The target was methylated-DNA--protein-cysteine methyltransferase from Corynebacterium, with this sequence: MGVAMEETFTALATDQGVRRIVFPGEDLSAGDWPVGERPATGQASRHMAEAEKQLEEYLAGQRQVFTVPVDLVDVTTPFRRRVLQALAQIPYGQTITYAQLAEAAGNPRAVRAVASACASNPLPILYPCHRVIHSDGSFGEYRGGRELKAALLEMERGGAGD

The starting binder was a nanobody, with this sequence: EVQLVESGGGVVQPGRSLRLSCAASGFTFSDYSMHWVRQAPGKGLEWIGNIFIRGVALYNPSLKSLVTISRDDSTNTLYLQMNSLRAEDTAIYYCARLDVPEGHVNLEFDSWGKGTLVTVSS

The site took in a helical face of the target, around Q89 and A104, and a stretch of strand and loop around P69 and V70. The nanobody met the helices mainly with CDR2, while CDR3 reached the strand and the target's L126 and Y127. Residues are numbered sequentially along each chain, with no antibody scheme.

Every structure here was modeled, and every outcome was predicted rather than measured. Each variant was ranked against the current lead, the best design up to that point.

The first trial was H104→M in CDR3, and predicted binding rose. Histidine had rested against the target's P69, while methionine reached V68 as well. A flexible, nonpolar side chain probably suited this hydrophobic piece of strand. The variant became the current lead.

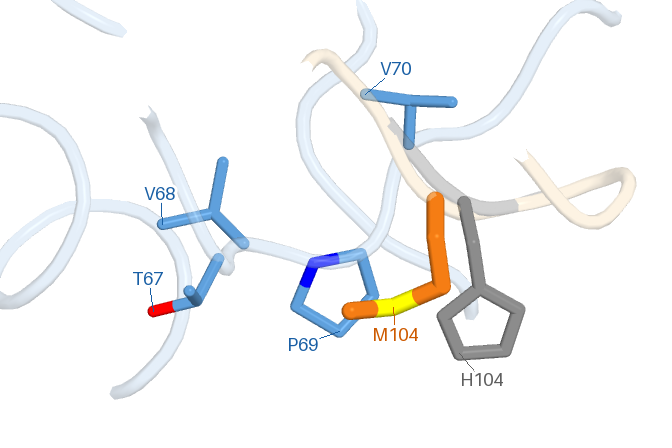
H104→M beside target T67, V68, P69 and V70, with the old side chain gray, the new one orange and target residues blue. Each close-up shows one of several predicted models, with close polar atoms joined by dashes; only those that persist from model to model count as bonds in the text.

In trial 2, F52→S in CDR2 was predicted to weaken binding sharply. Phenylalanine had covered the target's A86, Q89 and A104, and with serine the binder could not be placed reliably. Trading a broad ring for a small polar group likely removed important packing against the helices. F52 stayed.

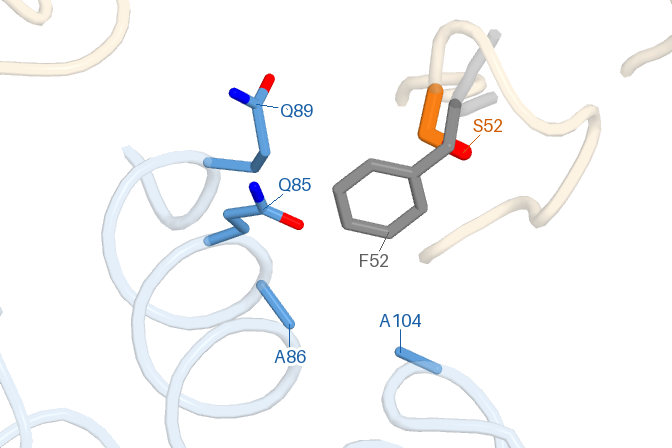
F52→S with target Q85, A86, Q89 and A104.

With L107→Q in CDR3, the complex in trial 3 was expected to be more stable. Leucine had only grazed the target's V65 and F66. Glutamine settled against both and paired its backbone with that of F66, while its side chain hydrogen-bonded to the backbones of target F66 and L126. An amide can satisfy backbone groups as leucine cannot, which plausibly explained the gain. The binder's E108 also met target T67, and Q107 was carried forward.

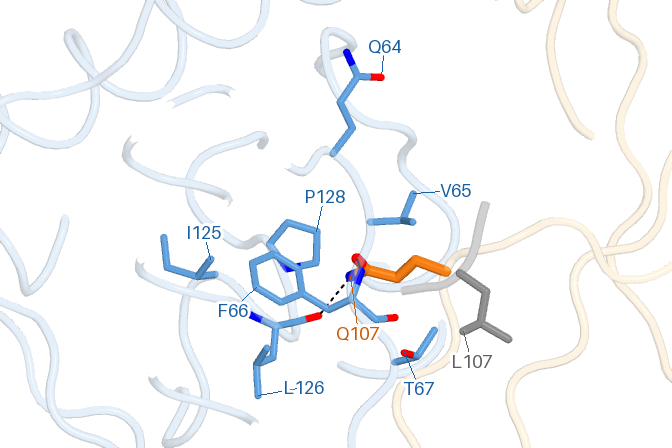
L107→Q among target residues including V65, F66, T67 and L126.

Trial 4 paired V56→L in CDR2 with M104→Y in CDR3, and the prediction was a better binder. Position 56 exchanged the target's E103 for I96 and Q100, while tyrosine extended along the target strand to cover T67 as well as V68 and P69. Target Q89 lost its hydrogen bond to binder H35 but gained others with N50 and I53. Both larger side chains may have filled space usefully, though neither could be credited alone. Both entered the current lead.

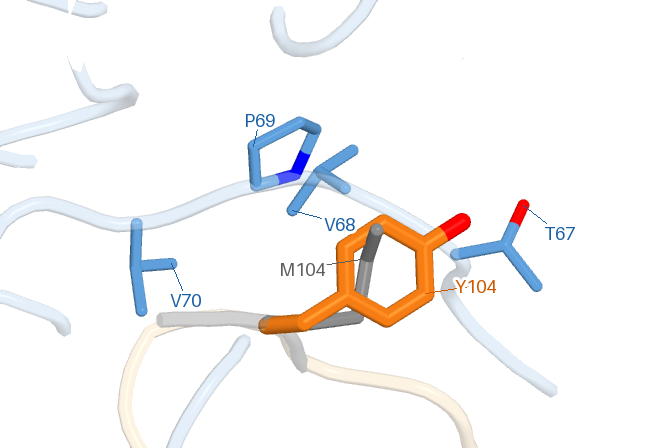
M104→Y beside target T67, V68, P69 and V70.

The variant in trial 5, carrying R54→G in CDR2 and Q107→I in CDR3, was predicted to associate less readily than the current lead. Arginine had touched target R82 and hydrogen-bonded to Q85, whereas glycine only brushed E103. Isoleucine gave up the hydrogen bonds to target F66 and L126 and lay against Q89 as the whole binder shifted. Either loss could have mattered, and neither replacement was kept.

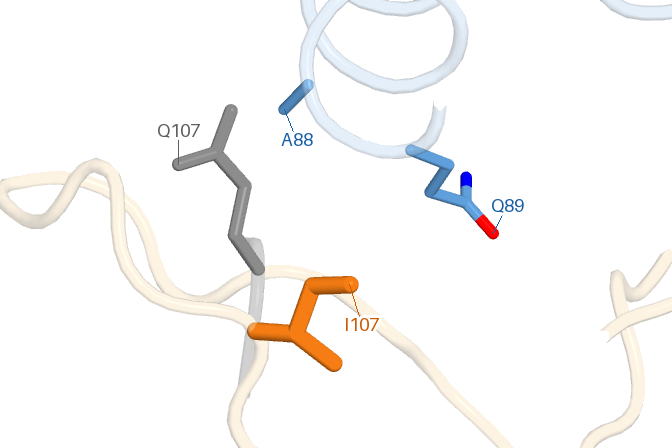
Q107→I near target A88 and Q89, with the old binder laid onto the new pose.

Trial 6 tried S33→V in CDR1 with L98→D in CDR3, and modeled binding dropped steeply. Valine touched target Q89 much as serine had. Aspartate hydrogen-bonded to that same glutamine, where leucine had only skimmed target A88. Elsewhere, binder W47 lost target Q94, and binder F52 lost I90. Partly burying a charge may have cost more than the new bond repaid, but the two replacements were not separated. Both were dropped.

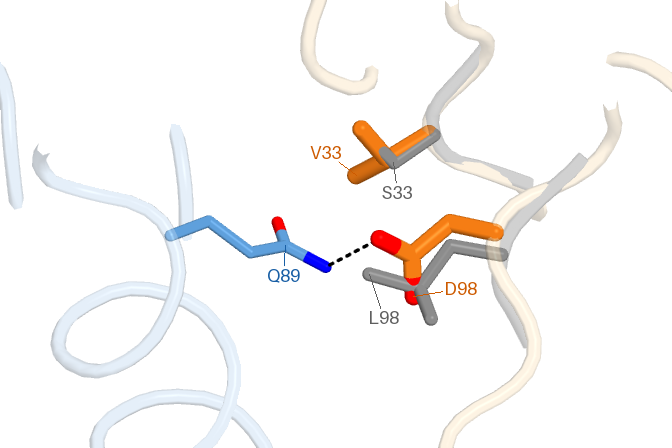
S33→V and L98→D around target Q89, with the old binder laid onto the new pose.

In trial 7, R54→A was predicted to weaken binding greatly. Arginine had sat close to the target's R82, an apparently awkward meeting of positive charges. Yet it had also packed against that residue and hydrogen-bonded to target Q85, while alanine made no lasting contact. Those interactions seemed to outweigh any repulsion, and R54 remained.

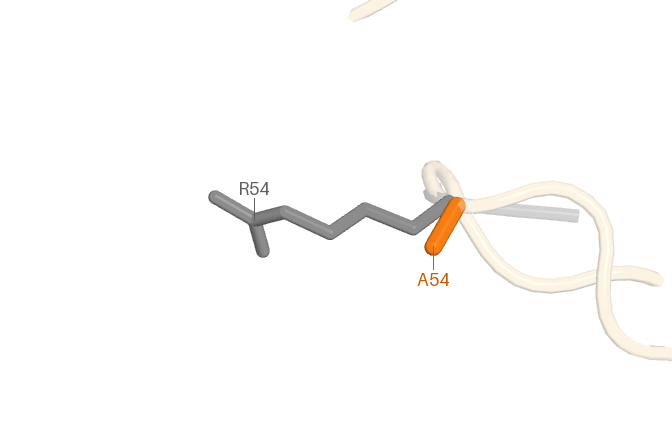
R54→A, with the old binder laid onto the new pose and no target residue close enough to draw.

With V105→Y in CDR3, the complex in trial 8 was expected to be less stable. Valine had nestled among the target's F66, V70 and Y127. Tyrosine kept those neighbors, added A88 and L126, and hydrogen-bonded to the L126 backbone. However, binder I53 lost its hold on target Q89. The bulky ring may have been accommodated at the expense of CDR2, so extra local contact was a poor guide. Valine stayed.

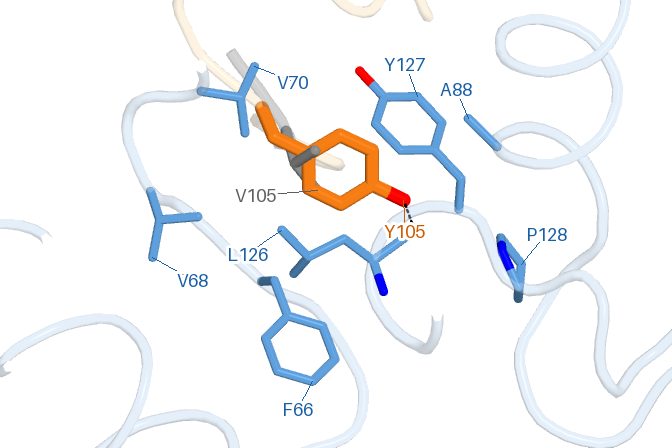
V105→Y among target residues including F66, V70, A88, L126 and Y127.

Trial 9, G103→L in CDR3, gave a design predicted to bind worse. Both residues made the same backbone hydrogen bond with target V70, and the added side chain found no partner. The contacts did not explain the decline, and glycine was retained.

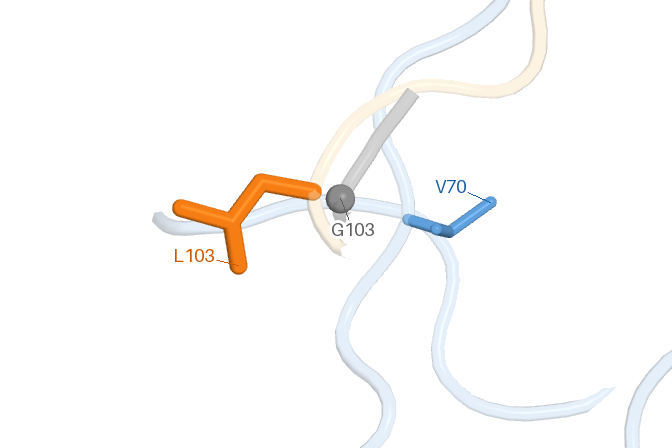
G103→L beside target V70.

The variant in trial 10, with Y104→L and V105→E, was predicted to associate far less readily than the current lead. The two CDR3 positions roughly traded places. Leucine left the target's T67, V68 and P69 for V70, L126 and Y127, while glutamate hovered at the strand without valine's backbone bond to V68. The hydrophobic patch probably disfavored a charge, although the lost tyrosine could also have contributed. Neither replacement was kept.

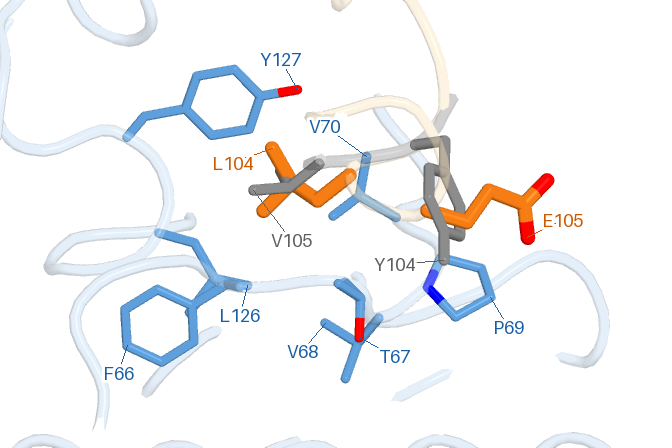
Y104→L and V105→E with target F66 through V70, L126 and Y127.

Trial 11 tried F52→T, and computed binding fell a long way. In the current lead, the ring lay against the target's Q89, I90 and A104. Threonine held no steady contact, and binder I53 lost its backbone hydrogen bond to Q89. Like serine, threonine appeared too short to span this surface, and it was set aside.

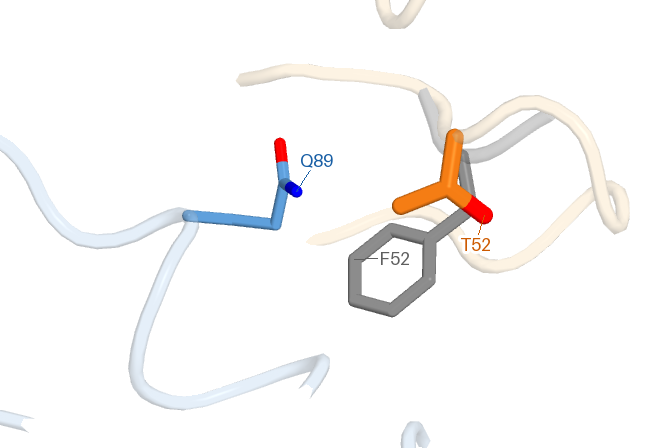
F52→T near target Q89, with the old binder laid onto the new pose.

In trial 12, R54→G on its own was predicted to weaken binding. The contacts with target R82 and Q85 again gave way to a glancing touch on E103. This replacement was thus unfavorable without Q107→I, whose own effect remained unknown. The contacts did not show why glycine cost less than alanine. Arginine kept its place.

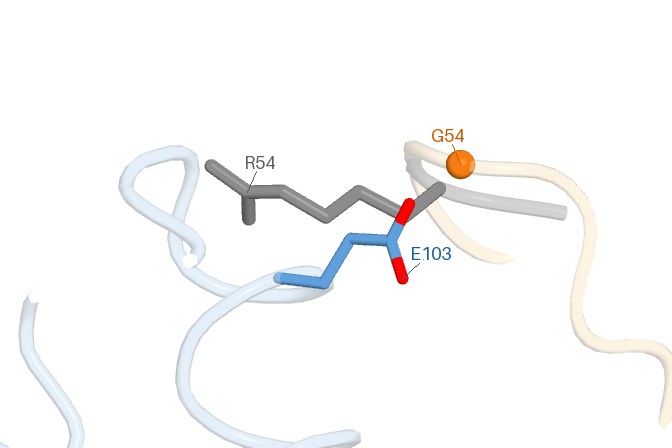
R54→G near target E103, with the old binder laid onto the new pose.

With F52→Q, the complex in trial 13 was expected to be less stable. Glutamine still reached target Q89 and hydrogen-bonded to the backbone of A104, but it lacked the ring's packing against I90 and A104. Its length may explain why it suffered less than serine or threonine. Phenylalanine still ranked highest and stayed.

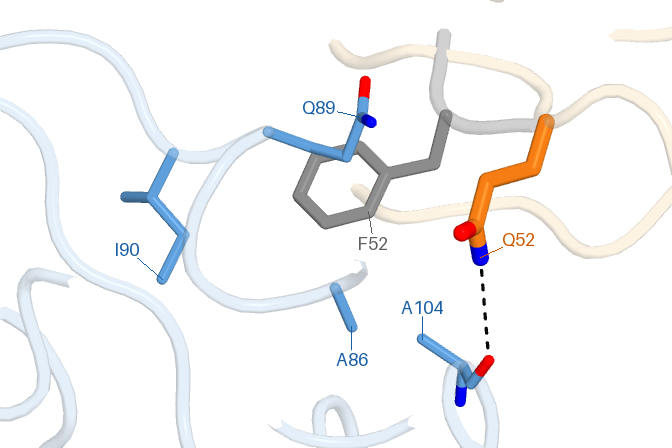
F52→Q with target A86, Q89, I90 and A104.

Trial 14, G103→F, was predicted to be roughly neutral. The backbone bond to target V70 persisted, and the ring reached target Q16. That contact perhaps offset a cost of placing a side chain here, which leucine had paid without any return. The current lead was unchanged.

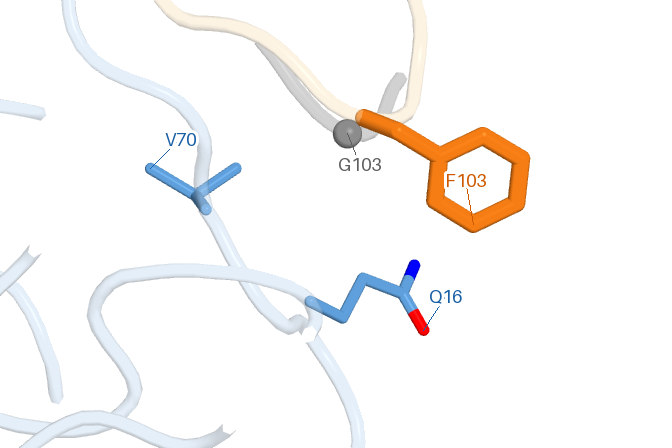
G103→F with target Q16 and V70.

The variant in trial 15, L58→F in CDR2, was predicted to associate much less readily than the current lead. Either side chain touched target I96, but with phenylalanine, binder F52 lost target I90 and binder I53 lost Q89. The larger, stiffer group may have nudged CDR2 out of position. Leucine was kept.

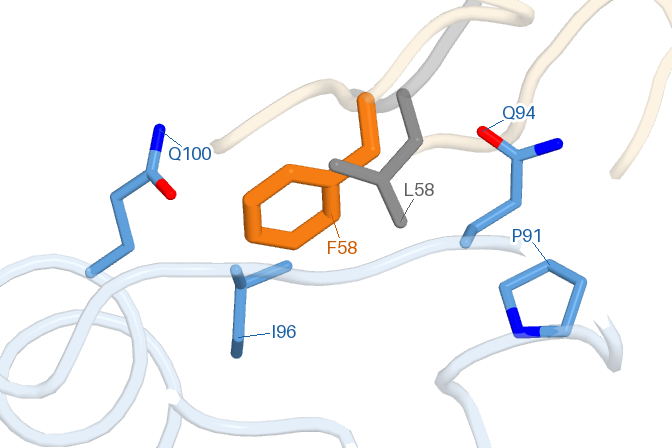
L58→F with target P91, Q94, I96 and Q100.

Trial 16 tried F29→I in CDR1, and modeled binding rose. Neither residue made steady contact with the target, yet binder F52 gained target A86 and binder R54 gained A104. The effect was presumably indirect, perhaps through the way CDR1 supported its neighboring loop. The replacement was carried forward.

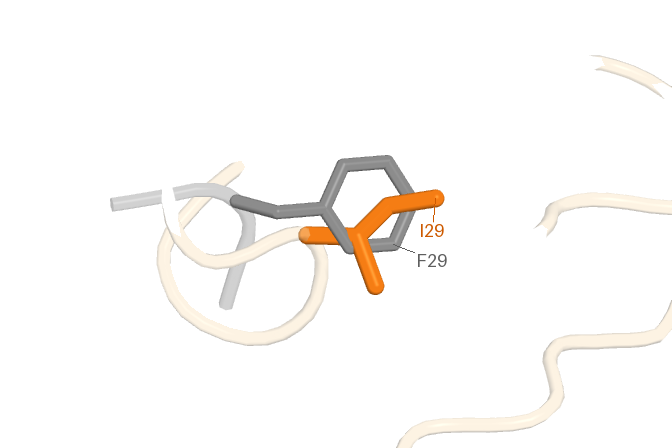
F29→I, with no target residue close enough to draw.

That variant was the best overall, ranking far above the start in predicted binding and having a confidently modeled interface. It combined F29→I, V56→L, H104→Y and L107→Q.

Its sequence was: EVQLVESGGGVVQPGRSLRLSCAASGFTISDYSMHWVRQAPGKGLEWIGNIFIRGLALYNPSLKSLVTISRDDSTNTLYLQMNSLRAEDTAIYYCARLDVPEGYVNQEFDSWGKGTLVTVSS

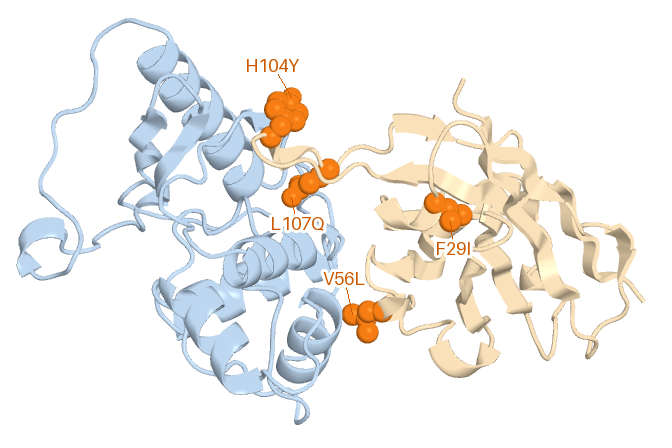
The whole final complex, with the target pale blue, the binder pale orange and side chains that differ from the start as orange spheres.

So what did this target want from a binder? Against the helices, the predictions favored an aromatic ring at binder position 52, arginine at 54 reaching target Q85, and leucine at 58 against target I96. Leucine at 56 was favored in combination with tyrosine at 104, and isoleucine at 29 helped without steady target contact.

Along the strand, they favored a CDR3 that hydrogen-bonded to the backbones of target F66, V68 and V70. That loop did best with a broad, largely nonpolar side chain at 104, a compact hydrophobic one at 105 and glutamine's amide at 107. Position 103 accepted glycine or phenylalanine.

The predictions argued against polar replacements at binder position 52, trimming R54, leucine at 103, and aromatic bulk at 58 or 105. Acidic residues at 98 and 105 also looked unfavorable, though each was seen only alongside another replacement.